Minibinder variants against a Sphingomonas UrcA family protein

The target is a UrcA family protein from Sphingomonas.

Target sequence: MILVSLMLALALAPPPSNGTPPAKAAWESCLQTFAQVESLGSKSDVTIAVGALAACSSDRDRYTKSLIREAGASPQTGQTAIERAQKQIAADQRDLTIRLLSFIRRARRT

Starting binder sequence: NDDLSKNELKALKMFFERFTEAQAKNQPVEEFLAEFKADAEELAKKEGMSPDDGKDLVDEIMDFAELQVKLIQKEKKAAEGGN

Here is the predicted structure of the unmutated complex.
């Protein structure tokens, strides 16, 4: 009883949500970590940003899979779960790319 | 000051809108890049940028666009030849 309750409490007490899914946060963390290291070198800001997108594709794919799983639990639109996830990924990648370029500029000003 | 200029943000947003449209209609990459370059040049003129600033904007956004297109093409080829 106590062991099951403790495991349920741990499973039901996720990290505090700030509106960002954990898989999306992991994707952004990968992008920023890659870009931070590359910002010490001589590549252009845009080269670094696109390189980060390539380097962190596994985290993007992980986030995509999580969106498909969640969408499959609520099949109430005319779009497939895959189409919805692809639209969300495209929108999130735009936002993350703009934020990443801003991050690189900040990193290089110090 | 913002880390990205107003015109850089406009150019990036225009790229994503135009590239999404180009993918939806299977526009050839070379055609898309030529049309997007013309759009970026028009944006620089519309915003009243100096010739030097306009050229820098277009050069930067076209470098980004070419790298992004290459990345997407590489990912599509990997998926098609996948497994």
């Amino acid at each position: 009883m106590i062991l099951v309750s403790l495991m349920l409490a741990l499973a039901l007490a996720p990290p505090p949500s700030n509106g960002t899914p954990p898989a999306k946060a992991a994707w952004e963390s990968c992008l920023q970590t890659f870009a931070q290291v590359e910002s010490l070198g001589s590549k252009s800001d845009v080269t670094i940003a696109v390189g980060a997108l390539a380097a962190c594709s596994s985290d993007r794919d992980r986030y995509t899979k999580s969106l498909i799983r969640e969408a499959g639990a609520s099949p109430q639109t005319g779009q497939t779960a895959i189409e919805r996830a692809q639209k969300q990924i495209a929108a999130d990648q735009r936002d993350l790319t703009i934020r990443l370029l801003s991050f690189i500029r900040r990193a290089r000003r110090t | 000051n913002d880390d990205l200029s107003k015109n850089e943000l406009k150019a990036l947003k225009m790229f994503f809108e135009r590239f999404t449209e180009a993918q939806a209609k299977n526009q050839p990459v070379e055609e898309f890049l030529a049309e997007f370059k013309a759009d970026a040049e028009e944006l620089a003129k519309k915003e009243g940028m100096s010739p030097d600033d306009g050229k820098d904007l277009v050069d930067e956004i076209m470098d980004f666009a070419e790298l992004q297109v290459k990345l997407i093409q590489k990912e599509k080829k990997a998926a098609e030849g996948g497994n």

Nothing here is measured; all structures and effects on binding are predictions.

In design 1, E8G/F16D renders the binder far less sticky toward the target in the prediction. In the starting binder's helix 1, E8 forms a salt bridge with target R105, and F16 rests against target R94 and T97. The variant has no reliable bound structure. Loss of the charge pair, loss of the ring or loosening of the helix by glycine could each contribute. The starting binder remains the parent sequence.

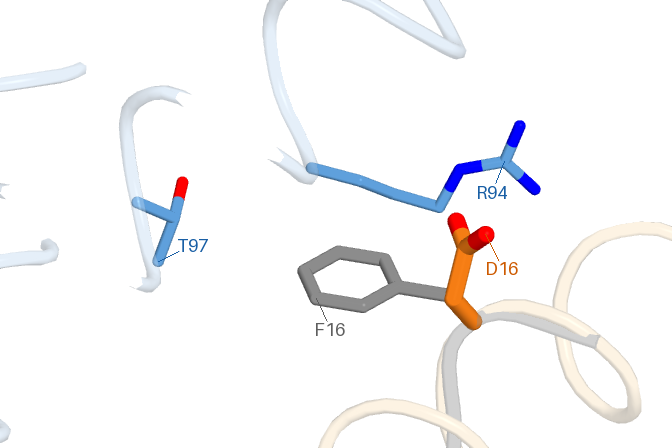
F16D laid onto the parent's pose, with the old side chain gray, the new one orange and target R94 and T97 blue. Each close-up shows one of several predicted models, with close polar atoms joined by dashes; only those that persist from model to model count as bonds in the text.

According to the structural model, L67Q/L71M in design 2 greatly decreases binding. These helix 3 leucines cover a mostly nonpolar strip of target helix, L67 over V46, T47 and V50, and L71 over V50, L53 and A54. The variant cannot be placed with confidence. Polar glutamine and flexible methionine may both suit this strip less well, though their effects are not separated. Neither is kept.

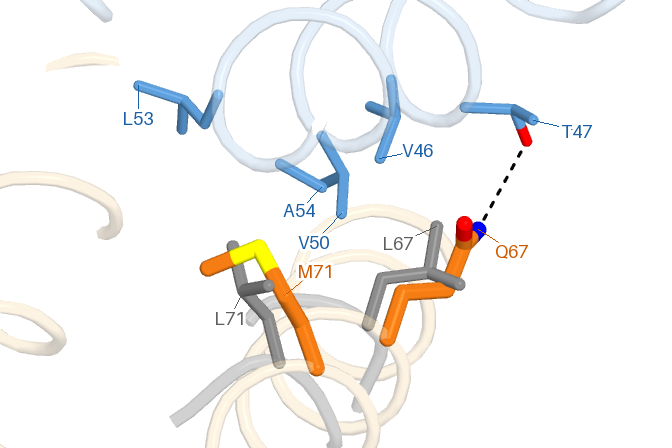
L67Q and L71M beside target V46, T47, V50, L53 and A54.

The F16S variant, design 3, shows sharply reduced predicted binding and is dropped. This helix 1 mutation alone is enough to leave the docking uncertain. Phenylalanine can lie against the nonpolar parts of target R94 and T97, a surface that small, polar serine probably cannot cover.

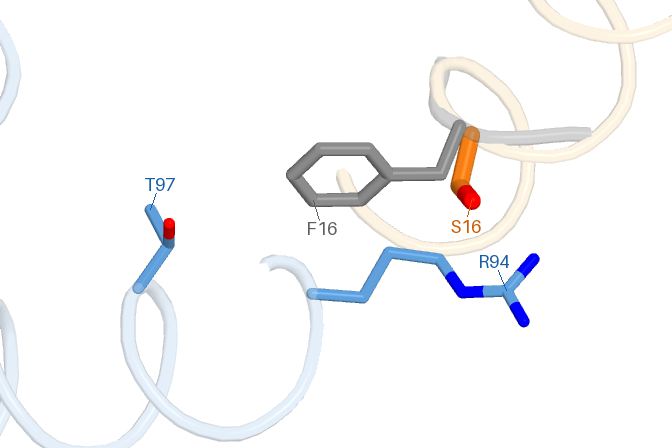
F16S laid onto the parent's pose, near target R94 and T97.

Consider F16N in design 4, which is predicted to worsen binding severely. Asparagine is larger than serine, yet it too gives no dependable complex. Its amide is apparently a poor substitute for the broad ring against target R94 and T97. The parent sequence keeps F16.

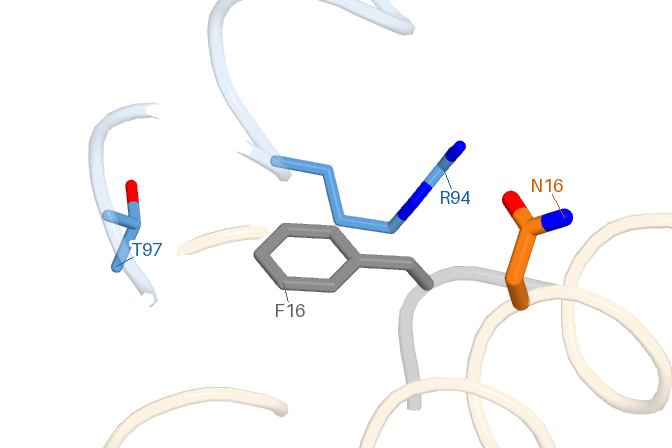
F16N with target R94 and T97.

E75I, design 5, is worth a look because it greatly impairs modelled binding. E75, toward the end of binder helix 3, pairs with the positive charge of target R60. Isoleucine cannot form that salt bridge, and no trustworthy pose emerges. The charge pair may secure this end of the interface, and E75 stays.

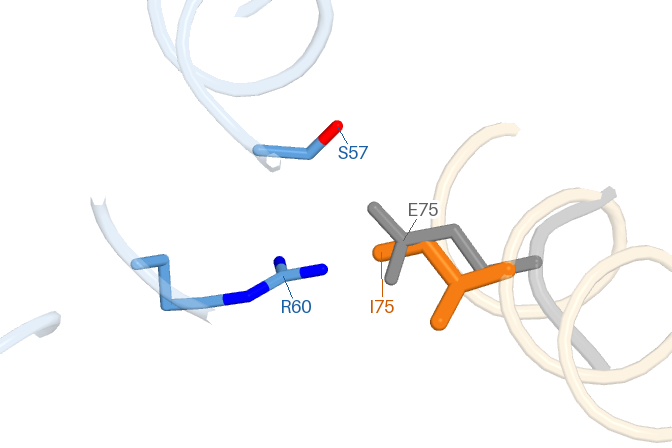
E75I laid onto the parent's pose, near target S57 and R60.

For design 6, there is reason to expect that E8D/L67T makes binding much weaker. Aspartate keeps the helix 1 charge but has less reach toward target R105. Threonine offers target V46, T47 and V50 less nonpolar surface than leucine and is less suited to a helix. The variant's placement is uncertain, and either mutation could be responsible. Both are discarded.

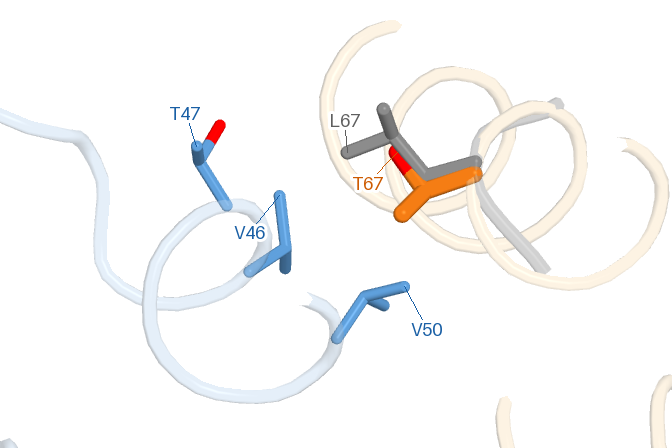
L67T laid onto the parent's pose, against target V46, T47 and V50.

In design 7, D3N/L4F leaves the binder with a far weaker predicted hold on the target. In the parent's N-terminal loop, D3 forms salt bridges with target R106 and R109, while L4 nestles among target I98, L101, S102 and R105. Asparagine removes the charge and phenylalanine may crowd the leucine's site, but there is no reliable structure to check either idea. The parent sequence stands.

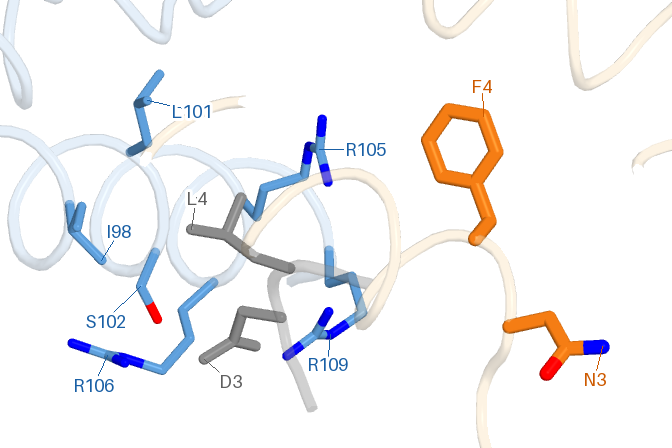
D3N and L4F laid onto the parent's pose, with target I98, L101, S102, R105, R106 and R109.

According to the model, D63E in design 8 greatly increases binding. On binder helix 3, D63 only grazes target V46. Glutamate, longer by one methylene, settles against V46 and hydrogen bonds to target S44 and T47. Since the charge is unchanged, reach is the likely reason for the gain, which comes despite the loss of the salt bridge between binder D3 and target R109. This variant becomes the parent sequence.

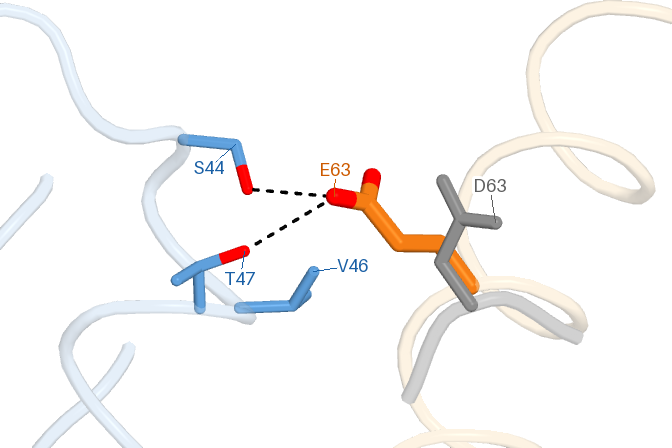
D63E with target S44, V46 and T47.

The L9V/F19I variant, design 9, shows improved binding in the prediction. Both positions lie in binder helix 1. V9 packs against target I98, which L9 only brushed, while position 19 has no consistent target contact before or after. Binder L12 also regains the contact with I98 that it had at the start, and binder E63 loses its hydrogen bond to target T47. Closer packing around I98 may explain the gain, but neither mutation can be credited alone. Both enter the parent sequence.

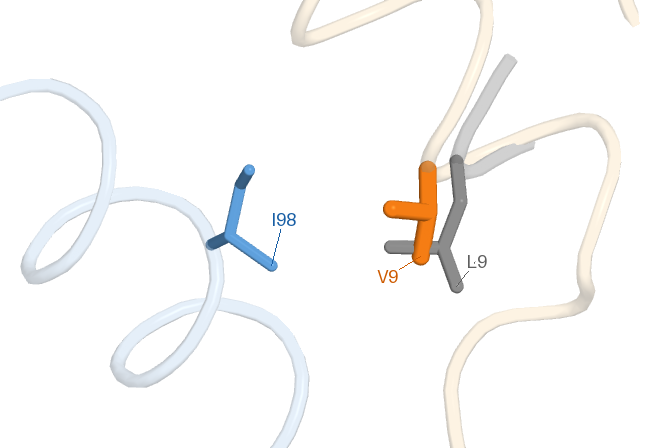
L9V beside target I98.

Consider E63H/L67N in design 10, which is expected to make binding far worse. On helix 3, it replaces both the glutamate that hydrogen bonds to target S44 and the leucine that covers target V46, T47 and V50. No convincing complex results. Histidine may not reproduce the hydrogen bond, and asparagine is a poor chemical match for the valines. Neither mutation is carried forward.

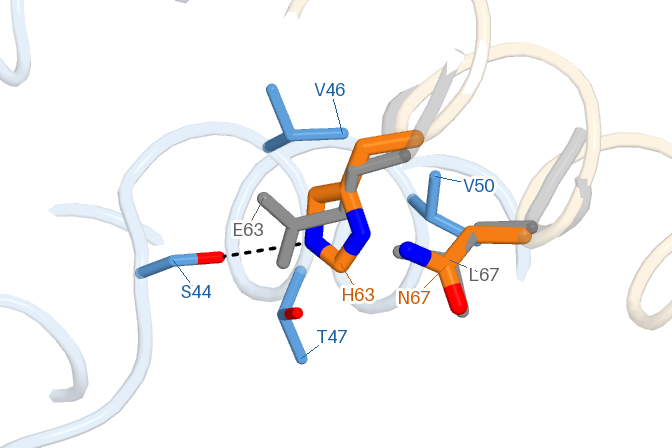
E63H and L67N with target S44, V46, T47 and V50.

L12F/E60A, design 11, is worth a look because it impairs predicted binding. In helix 1, F12 contacts target I98 and L101, as leucine did. In helix 3, A60 gives up the salt bridge with target R105 and only skims target V46. The binder's loop also loses the D3 hydrogen bond to target S102 and the L4 contact with R105. Either the bulkier ring or the missing charge could unsettle this region, and the parent sequence is retained.

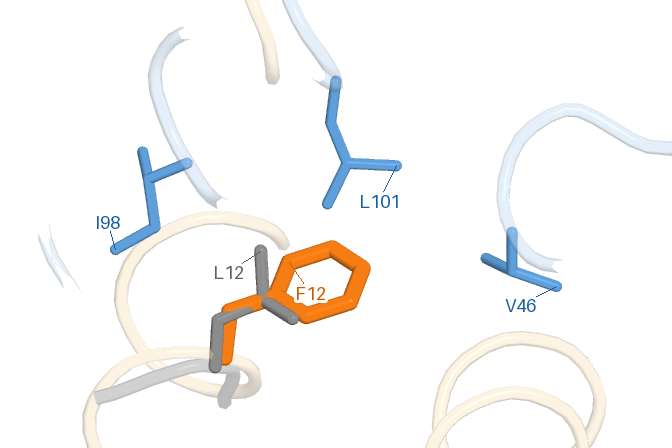
L12F with target V46, I98 and L101.

There is reason to expect that D3S/L67Y, design 12, makes binding much weaker. In the parent's loop, D3 hydrogen bonds to target S102 and forms a salt bridge with target R106, a charge pair that serine cannot supply. On helix 3, tyrosine may be too bulky for the leucine's place over target V46, T47 and V50. The bound arrangement is too uncertain to tell which matters, and both mutations are dropped.

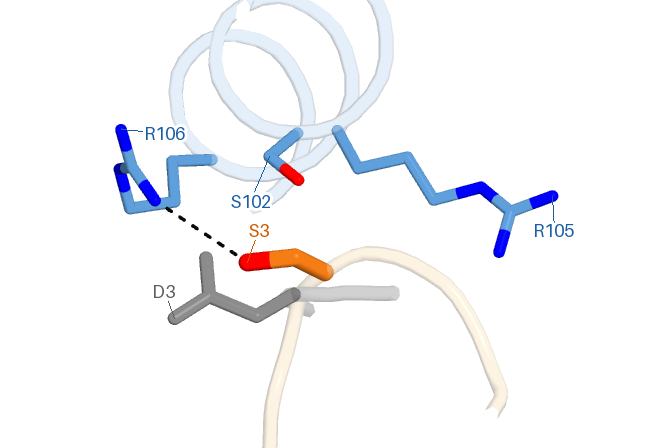
D3S with target S102, R105 and R106.

In design 13, L4A renders the modelled binder far less sticky. Alanine keeps this loop position nonpolar but removes most of the side chain that fits among target I98, L101, S102 and R105. The variant finds no well-defined pose, suggesting that the leucine's volume anchors the loop. L4 stays.

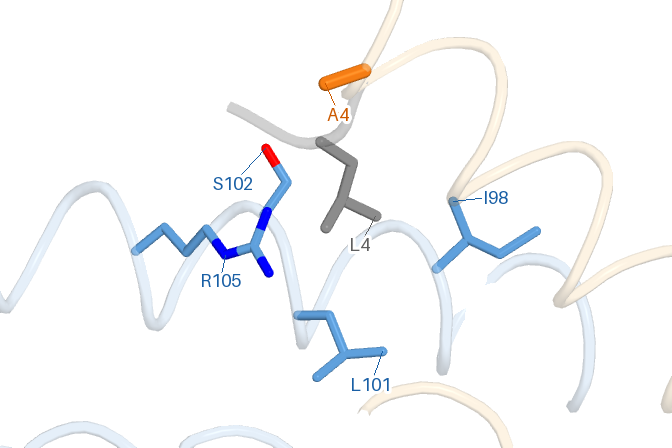
L4A laid onto the parent's pose, among target I98, L101, S102 and R105.

According to the structural model, D2N/F16I in design 14 decreases binding steeply. Loop residue D2 has only a glancing contact with target R109, whereas F16 lies against target R94 and T97. Isoleucine is hydrophobic, but its branched shape may not replace a flat ring. This design has no reliable pose and cannot separate the two mutations. The parent sequence is unchanged.

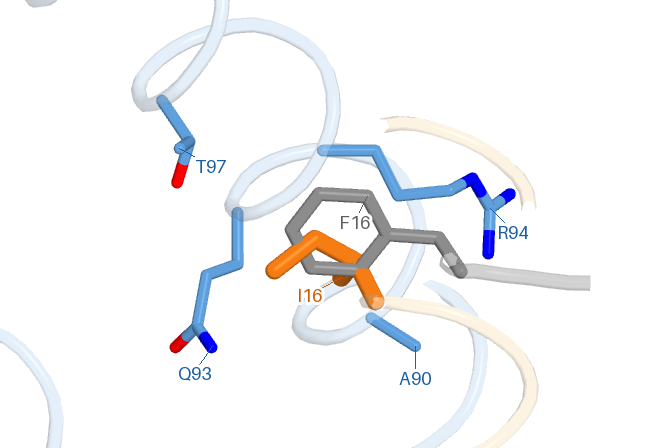
F16I with target A90, Q93, R94 and T97.

The D2N variant, design 15, shows essentially unchanged predicted binding and is not adopted. N2 brushes target R109 much as D2 does. Binder D3 loses its salt bridge with target R106, and binder L4 its contact with target S102, at no evident cost. This points to F16I as the main liability in design 14, and suggests that hydrophobicity alone is not enough at position 16.

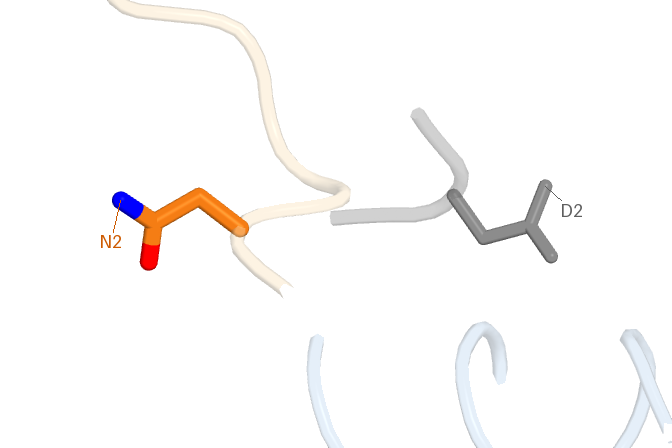
D2N with the parent laid onto the new pose and no target residue close enough to draw.

Consider A40V in design 16, which leaves computed binding about where it was. Position 40 is in binder helix 2, and neither side chain makes lasting contact with the target. The extra bulk is presumably tolerated because it lies away from the interface. The parent sequence keeps A40.

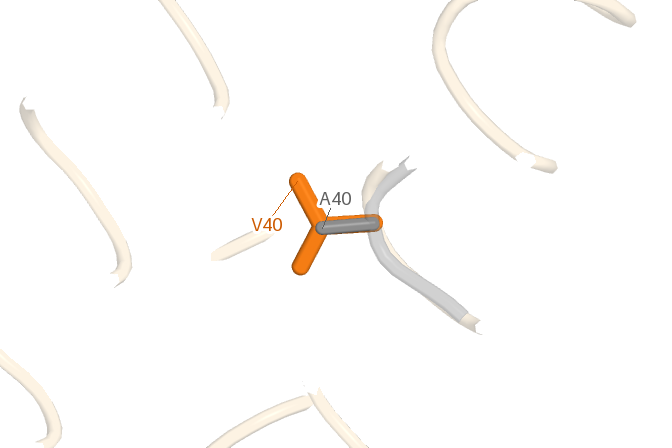
A40V, with no target residue close enough to draw.

E60W/Q68M, design 17, is worth a look because it improves predicted binding. On helix 3, position 60 trades its salt bridge with target R105 for a tryptophan that lies against target V46 and L101 and hydrogen bonds to target D45. Q68 only skims target V50, L53 and Q93 in the parent, whereas M68 packs against V50 and L53. Binder E63 also recovers its hydrogen bond to target T47. The indole offers both a nonpolar face and an NH donor, and methionine suits the hydrophobic strip, so together they plausibly outweigh the lost charge pair. Their separate shares are unknown, and both are kept.

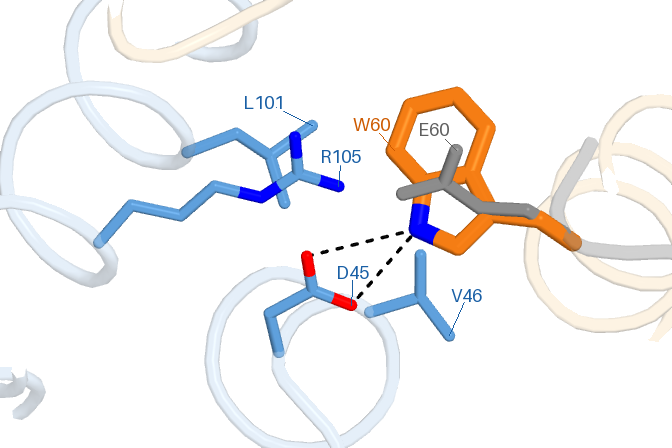
E60W with target D45, V46, L101 and R105.

Design 17 is the best of the series. It carries L9V/F19I/E60W/D63E/Q68M and is predicted to bind far better than the starting binder, with a confidently modelled interface.

Final binder sequence: NDDLSKNEVKALKMFFERITEAQAKNQPVEEFLAEFKADAEELAKKEGMSPDDGKDLVDWIMEFAELMVKLIQKEKKAAEGGN

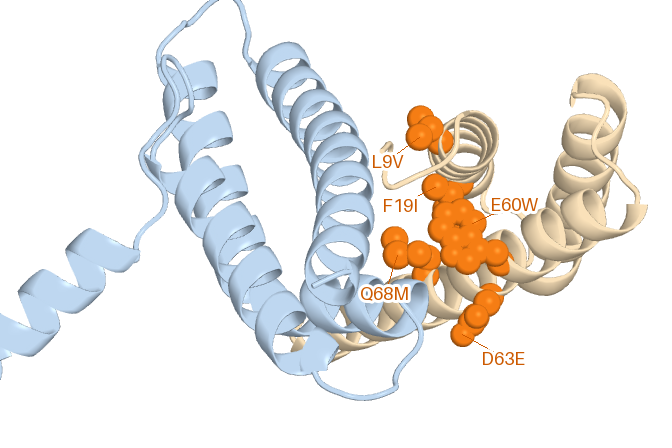
The whole final complex, with the target pale blue, the binder pale orange and side chains that differ from the start as orange spheres.

The predictions favor a binder that covers two helical stretches of this target with well-fitted hydrophobic side chains. Along target R94 to R105, the binder supplies L4, L12 and F16, with K13 also resting on target I98. Single mutations support a full-sized leucine at position 4 and the aromatic ring at 16. Along target V46 to A54, binder helix 3 supplies F64, L67, M68 and L71, while W60 spans both stretches. W60 and M68 are favored as a pair, as are V9 and I19, although neither of the latter is a main contact in the final complex.

Around this core, the predictions favor polar side chains that reach their partners. Glutamate does much better than aspartate at binder position 63, facing target S44 and T47, and much better than isoleucine at 75, facing target R60. Binder E8 pairs with target R105 and binder D3 with target R106 and R109, but neither is mutated alone, and the D3 salt bridges come and go between models.

The predictions argue against shrinking L4, putting small or polar residues in place of F16, and making position 75 hydrophobic. Every design with a polar or bulky replacement for L67 also fares badly, though always alongside another mutation. Conservative changes at binder positions 2 and 40 offer no predicted benefit.